The target was the single-stranded DNA-binding protein from Flavobacteriales.

Target sequence: MKNKVQLIGYVGQDPEFRNFENEVSRLKCSIATHDRVKNAEGAYEDRTVWHNVVMFNKLASRASKILKRGDLCAIEGSLSYYSYTNTEQQSVNRTDVVARDFAYLGNASAKEPKSVEETA

Starting nanobody, numbered sequentially along the chain: QVQLQESGGGLVQPGGSLRLSCAASGSTSDINIMGWYRQAPGKQREPVAISPLGVPILYAEPVKGRFTISRDNAQNKVYLQMNSLKPEDTAVYYCWLFDEHRDEESWGQGTQVTVSS

Predicted structure:
């Protein structure tokens, strides 16, 4: 394995899922990872880093049914760096984690129980 | 709407090679997925090779190691190099593009590839 990333973090917004012809599909989501770091005064501060995650095909379909905003998950994948020209003719650099696997680890909330909703 | 035009199809003997080309014209977004599907007579159209922008290429199992997709983003072109062709590769090959910003799919009209003795 020459390019490997593991993330443990929280889903930021509900994943964006698109289904195409003959089992081709794509899911995009953002994952927040949190660290505590010491500042110059010795106090701990939270640091949040956002990661762009993309999944394809059967993995994307499974994730679309399981992962929701606020869920804790683990992502295994690889880094992809690329550039594109946006509609304003500017070069934009982007980094995605291309997932090969994920695991649902629960929700982070100790909040009041949510109403149960069935999603098809 | 994006217009897609395939070229490079034809008749080839088993074990031979062909290179398909697809040019996209019209208004395209800065983020898209391009690729190739194929349809053999009497079968569903199936994915062959999908090239998302900036991420690993997705190949169908029957073509892995024999086909190679590549993109020329500056010219909005996608290519499919097909090596070690087999009779079961005979199909109409369709260029496909998904425009992420417009949430729109585009299909070419198809180019025939026939692998026969």
């Amino acid at each position: 394995m020459k390019n490997k990333v593991q993330l443990i973090g929280y889903v930021g917004q509900d994943p964006e899922f698109r289904n195409f012809e003959n089992e081709v599909s794509r899911l995009k989501c953002s994952i927040a990872t949190h660290d505590r770091v010491k500042n110059a005064e010795g106090a701990y501060e939270d640091r949040t880093v956002w990661h762009n995650v993309v999944m394809f095909n059967k993995l994307a379909s499974r994730a679309s049914k399981i992962l929701k905003r606020g869920d804790l998950c683990a992502i295994e994948g690889s880094l992809s760096y690329y550039s594109y020209t946006n509609t304003e003719q500017q070069s934009v650099n982007r980094t995605d984690v291309v997932a090969r696997d994920f695991a649902y680890l629960g929700n982070a909330s100790a909040k009041e129980p949510k109403s149960v909703e069935e999603t098809a | 709407q994006v217009q897609l035009q395939e070229s490079g199809g034809g008749l080839v003997q088993p074990g031979g090679s062909l290179r398909l080309s697809c040019a996209a014209s019209g208004s395209t977004s800065d983020i898209n997925i391009m690729g190739w599907y194929r349809q053999a007579p009497g079968k569903q159209r199936e994915p062959v090779a999908i090239s998302p922008l900036g991420v690993p290429i997705l190949y169908a199992e029957p073509v892995k190691g024999r086909f190679t997709i590549s993109r020329d983003n500056a010219q909005n072109k996608v290519y499919l190099q097909m090596n070690s062709l087999k009779p079961e590769d005979t199909a109409v090959y369709y260029c496909w593009l998904f425009d992420e910003h417009r949430d729109e799919e585009s299909w070419g009209q198809g180019t025939q590839v026939t692998v026969s003795s």

All structures and binding effects described here were computed, and none was measured.

## Mutant 1: G54L/P56L/D103A

Predicted binding after G54L/P56L/D103A deteriorated sharply, and the starting design remained the template, the best design so far. In its CDR2, G54 had made a backbone hydrogen bond to target S80 and P56 had rested on target V98, while CDR3 residue D103 formed a salt bridge with target R18. The mutant could not be placed reliably on the target. Losing that charge pair or reshaping CDR2 may have been responsible.

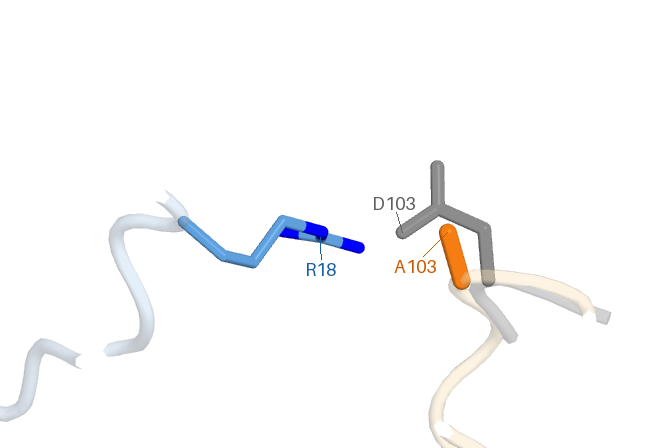
D103A beside target R18, with the mutant laid onto the earlier pose, the old side chain gray, the new one orange and target residues blue. These views use one predicted model apiece and draw its polar contacts as dashes; some don't hold up in repeat predictions, and the text doesn't count them.

## Mutant 2: P52Y

P52Y could be thought of as a predicted upgrade to binding, and it became the template. The CDR2 proline had touched only target F56. Tyrosine reached target V54, F56 and V98 and hydrogen-bonded to target D96, while the nanobody settled into a different position. A broad aromatic ring probably covered this hydrophobic patch on the target's strands better than the compact proline had.

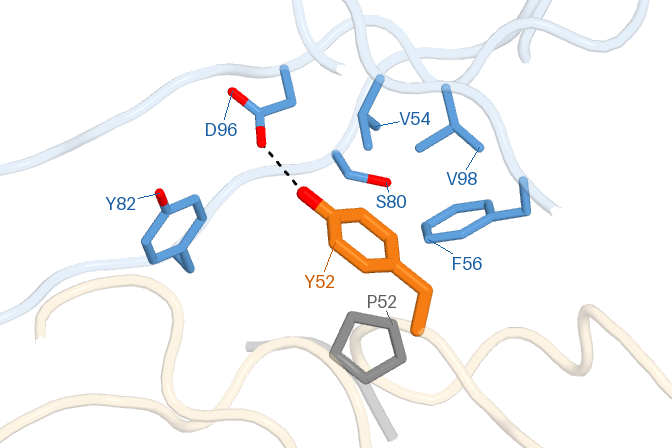
P52Y among target V54, F56, D96 and V98.

## Mutant 3: D30R/I57V/E105R

The predicted verdict on D30R/I57V/E105R was a large setback. In CDR1, R30 lay against target Y84 in place of the aspartate's hydrogen bond to the target S83 backbone. Binder V57 kept the isoleucine's contact with target F56 and added a backbone hydrogen bond to target N57.

In CDR3, E105 had paired with target R18 and touched target F20. R105 paired instead with target E21, which lost its salt bridge to framework R45. The new charge pair thus seemed merely to displace an existing one, although no swap was tested alone.

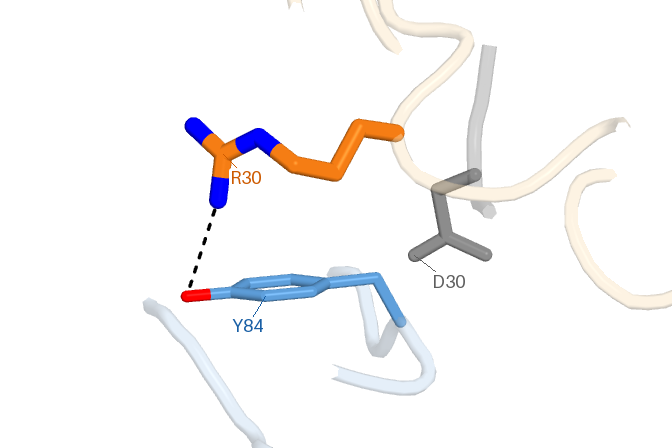
D30R near target Y84, with the old binder laid onto the new pose.

## Mutant 4: N32R

Applied to the template, N32R was predicted to disfavor binding. The CDR1 asparagine had touched and hydrogen-bonded to target Y82. Arginine still touched that ring, and it made a hydrogen bond to target S80 and a salt bridge with target D96. Binder Y52, however, lost its bond to D96 and its contact with target V54. The arginine may have competed with a neighbor already well placed.

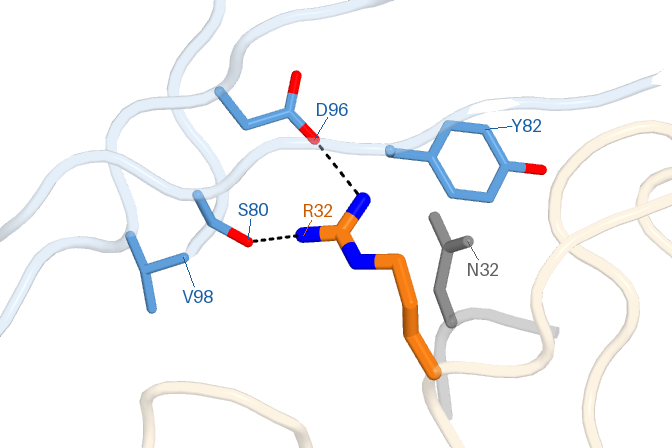
N32R with target S80, Y82 and D96.

## Mutant 5: G54P/V55D/P56V

Modelled binding improved after G54P/V55D/P56V, and this mutant became the template. None of these CDR2 positions had held a steady contact in the previous template. Now binder P54 lay against target Y82, D55 hydrogen-bonded to target S80, and V56 covered target F56 and V98. The nanobody repositioned, bringing its Y52 to target V24 and N57.

The loop appeared to match the surface better, with nonpolar groups over hydrophobic residues and a carboxylate beside a hydroxyl. This comparison alone could not divide the credit.

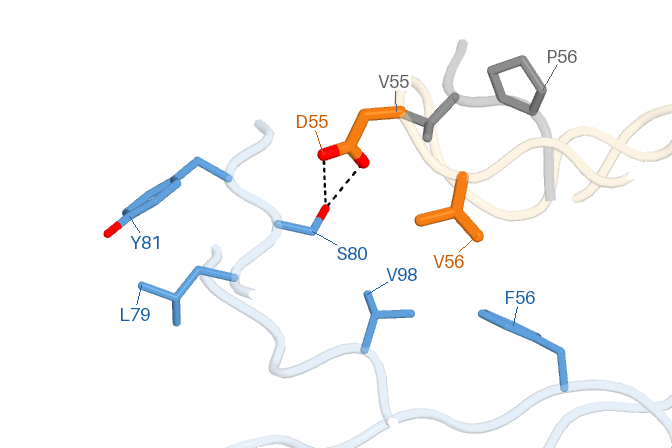
V55D and P56V near target F56, S80 and V98, with the old binder laid onto the new pose.

## Mutant 6: F98E

F98E amounted to a major downgrade in predicted binding. The CDR3 phenylalanine had lain against target R18 and F20. Glutamate formed salt bridges with target R18 and R26 but gave up F20, and as the binder moved, framework Y37 lost its hold on target E21. An aromatic face can contact both an arginine and another ring, and exposed charge pairs were apparently a poor substitute.

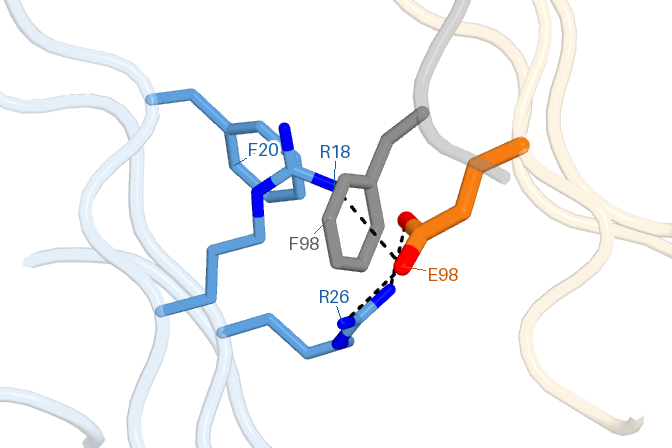
F98E with target R18, F20 and R26.

## Mutant 7: L53M/D55F/E105Y

In sum, L53M/D55F/E105Y was a predicted setback. Binder L53 had touched target Y82, whereas M53 made a backbone hydrogen bond to target S80. F55 spread over target S78, L79, S80 and V98 but could not reproduce the aspartate's hydrogen bond to S80. Y105 only grazed target F20 and lacked the glutamate's salt bridge with target R18. In the altered binding geometry, the added nonpolar contact may not have repaid the lost polar pairings.

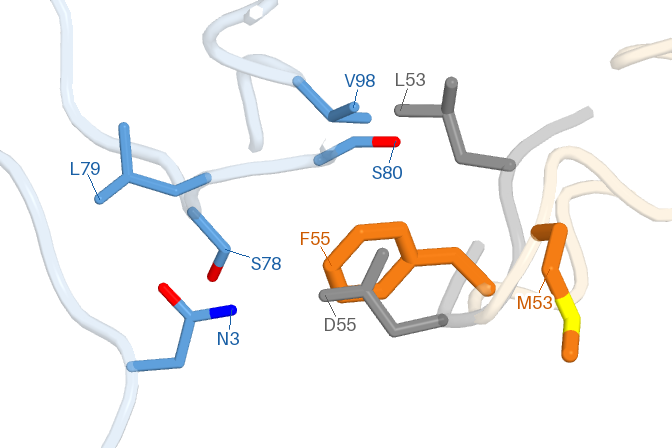
D55F and L53M near target S78, L79, S80 and V98, with the old binder laid onto the new pose.

## Mutant 8: I31L/N32D/H101L

Introduced into the template, I31L/N32D/H101L was predicted to favor binding, and all three swaps were carried forward. In CDR1, L31 reached target Y82 as well as Y84, which the isoleucine had already touched. Binder position 32 had no stable contact before or after. In CDR3, H101 had met only target T87, while L101 lay along target Y84, N86 and T87.

The leucines plausibly helped by burying more of the target's tyrosine surface from separate loops, though their contributions were not isolated.

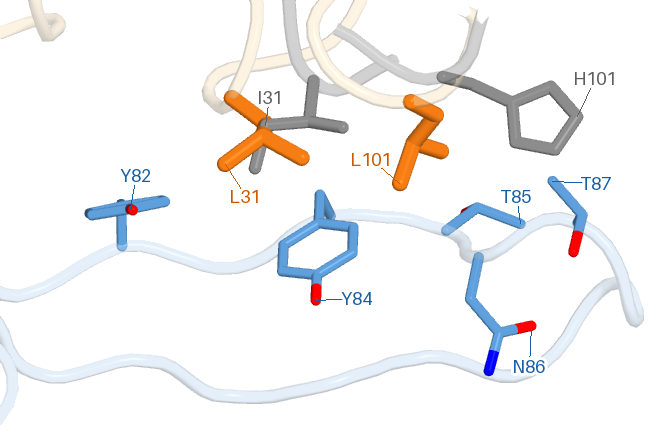
H101L and I31L beside target Y82, Y84, N86 and T87.

## Mutant 9: I50L/L101F/D103N

Computed binding fell steeply after I50L/L101F/D103N. In CDR2, L50 touched target V24 just as the isoleucine had. Binder F101 only brushed target Y84, giving up the leucine's contacts with target N86 and T87, and N103 reduced the salt bridge with target R18 to a hydrogen bond. A poorly fitting ring and a lost charge were both plausible causes.

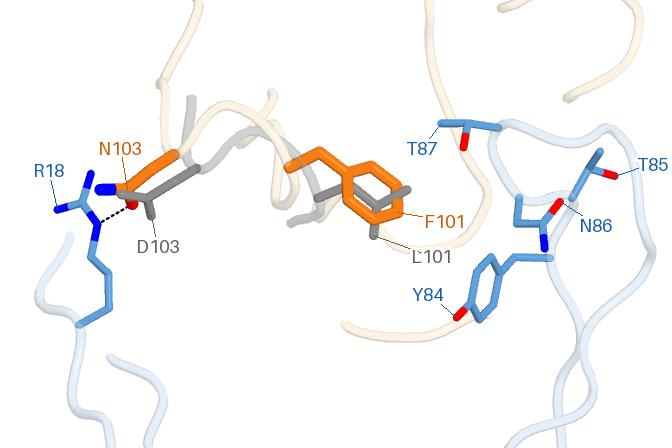
L101F and D103N with target R18, Y84, N86 and T87.

## Mutant 10: Y52F/F98D/D103E

Y52F/F98D/D103E counted as a downgrade to predicted binding. Binder F52 kept target V24 and F56 and added F20 and R26, but without a hydroxyl it lost the hydrogen bond to target N57. Binder D98 formed a salt bridge with target R18 and abandoned F20, while E103 lost the aspartate's pairing with R18. The result was consistent with F98E, although the accompanying swaps could also have contributed.

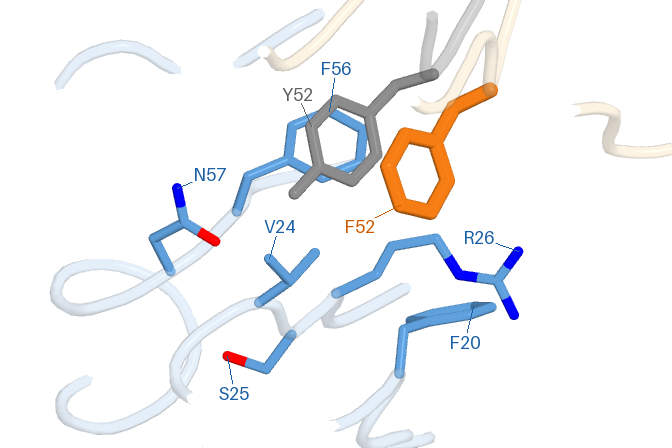
Y52F among target F20, V24, R26, F56 and N57.

## Mutant 11: D55Y/W96M/F98Y

The prediction for D55Y/W96M/F98Y was a severe setback. Binder Y55 exchanged the hydrogen bond to target S80 for bonds to target Y82 and D96, and also touched target V54, F56 and V98. Binder Y98 preserved the contacts with target R18 and F20, but M96 lost the tryptophan's contact with F20.

Binder D30 and L53 also came away from target Y82. The large tyrosine may have crowded them out, or the loss of tryptophan against F20 may have outweighed its gains.

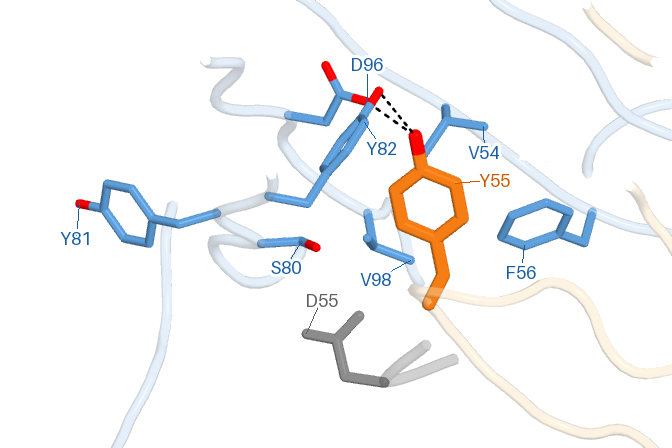
D55Y among target V54, F56, S80, Y82, D96 and V98.

## Mutant 12: V56P

Applied to the template, the reversion V56P strongly disfavored modelled binding. Proline touched target F56 and V98 just as valine had, so the local contacts did not explain the drop. Elsewhere, binder I50 and Y52 lost target V24, and D55 lost its hydrogen bond to target S80. Proline restricts the backbone, and in this version of CDR2 it may have pulled its neighbors out of position.

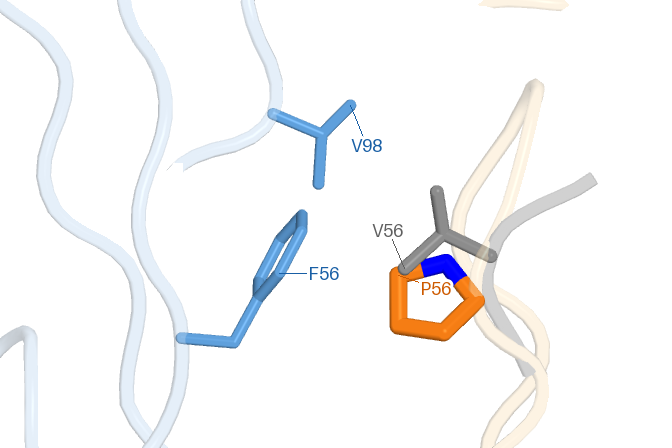
V56P against target F56 and V98.

## Mutant 13: Y52K

Predicted binding deteriorated greatly after Y52K. The tyrosine had covered target V24 and F56 and hydrogen-bonded to target N57. Lysine made only glancing contact with target F56, Y82 and D96, and binder D30 and L53 lost target Y82. A flexible, charged chain seemed unable to replace a flat ring on this largely nonpolar patch.

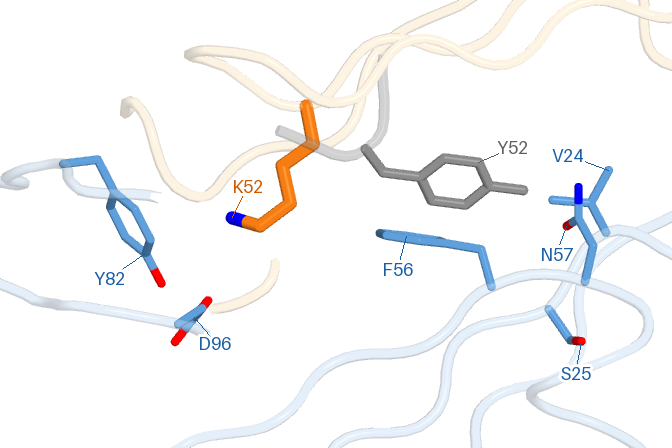
Y52K near target V24, F56, N57, Y82 and D96.

## Mutant 14: D30I

D30I was best regarded as a predicted downgrade. The binder's aspartate had touched target Y82, and isoleucine reached both Y82 and Y84. Binder L101, however, lost its own contact with Y84. The isoleucine may simply have taken over surface that was already covered, giving up a charged group for little gain.

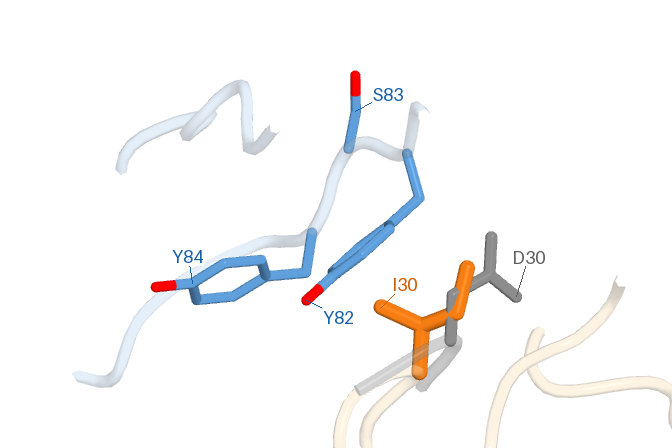
D30I beside target Y82 and Y84.

## Mutant 15: Y52W

Overall, Y52W was predicted to be a neutral change, and the template kept its tyrosine. Tryptophan retained target V24 and F56 and extended to target F20 and R26, but lacked the hydrogen bond to target N57. Binder I33 lost R26, and CDR1 slid from target Y82 toward Y84 and T85. Wider coverage seemed to balance these losses, suggesting that a large aromatic face mattered more than the particular hydrogen bond.

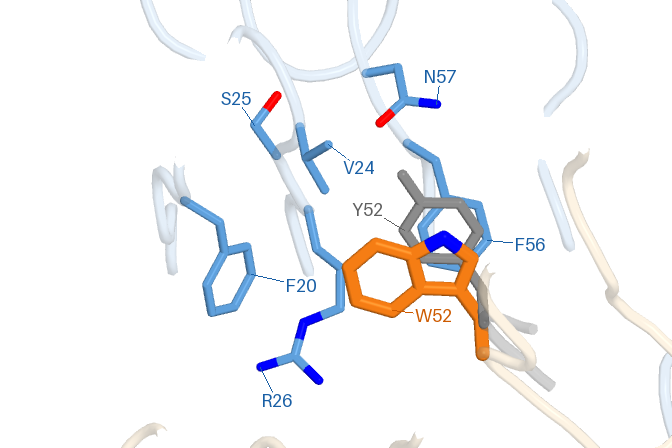
Y52W among target F20, V24, R26, F56 and N57.

## Mutant 16: D30N/Y52D/E100L

Added to the template, D30N/Y52D/E100L was predicted to disfavor binding heavily. Binder D30 had touched target Y82, Y52 had covered target V24 and F56, and E100 in CDR3 had formed salt bridges with target R26 and K28. No dependable binding geometry emerged for the mutant, so its contacts could not be read. Replacing the ring with a charge and removing the acid from a basic patch were both likely liabilities.

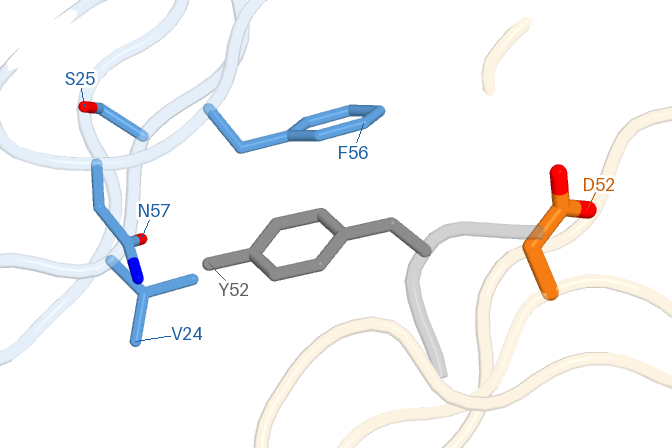
Y52D near target V24, F56 and N57, with the mutant laid onto the earlier pose.

## What the predictions favored

The best design was mutant 8, which combined P52Y, G54P/V55D/P56V and I31L/N32D/H101L. Its predicted binding was far better than that of the starting nanobody, and its interface was modelled with confidence.

Final sequence: QVQLQESGGGLVQPGGSLRLSCAASGSTSDLDIMGWYRQAPGKQREPVAISYLPDVILYAEPVKGRFTISRDNAQNKVYLQMNSLKPEDTAVYYCWLFDELRDEESWGQGTQVTVSS

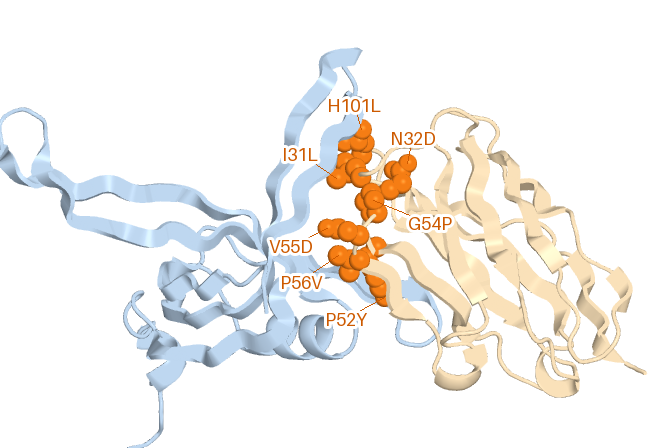
The final complex, with the target pale blue, the binder pale orange and the side chains that differ from the start as orange spheres.

The predictions favored nonpolar cover for the target's exposed rings. Around target V24 and F56, that meant tyrosine or tryptophan at binder position 52, with valine at 56 reaching target F56 and V98. Target F20 was met by binder W96 and F98. Leucines at binder positions 31, 53 and 101 covered target Y82 and Y84, though their individual worth was not established.

Polar pairings surrounded these patches. Binder D55 hydrogen-bonded to target S80, D103 paired with target R18, and E100 paired with target R26 and K28, while framework Y37, R45 and W107 held target E21. Support for keeping these acids came only from mutants with several swaps.

The predictions argued against charges in place of the rings at binder positions 52 and 98, proline at 56 in the remodelled CDR2, arginine at 32 and isoleucine at 30. Bulky aromatics at 55 and 101 appeared only in combinations that fared worse. Above all, they favored new contacts that spared the rest of the interface, since a side chain that gained partners at its neighbors' expense often lowered modelled binding.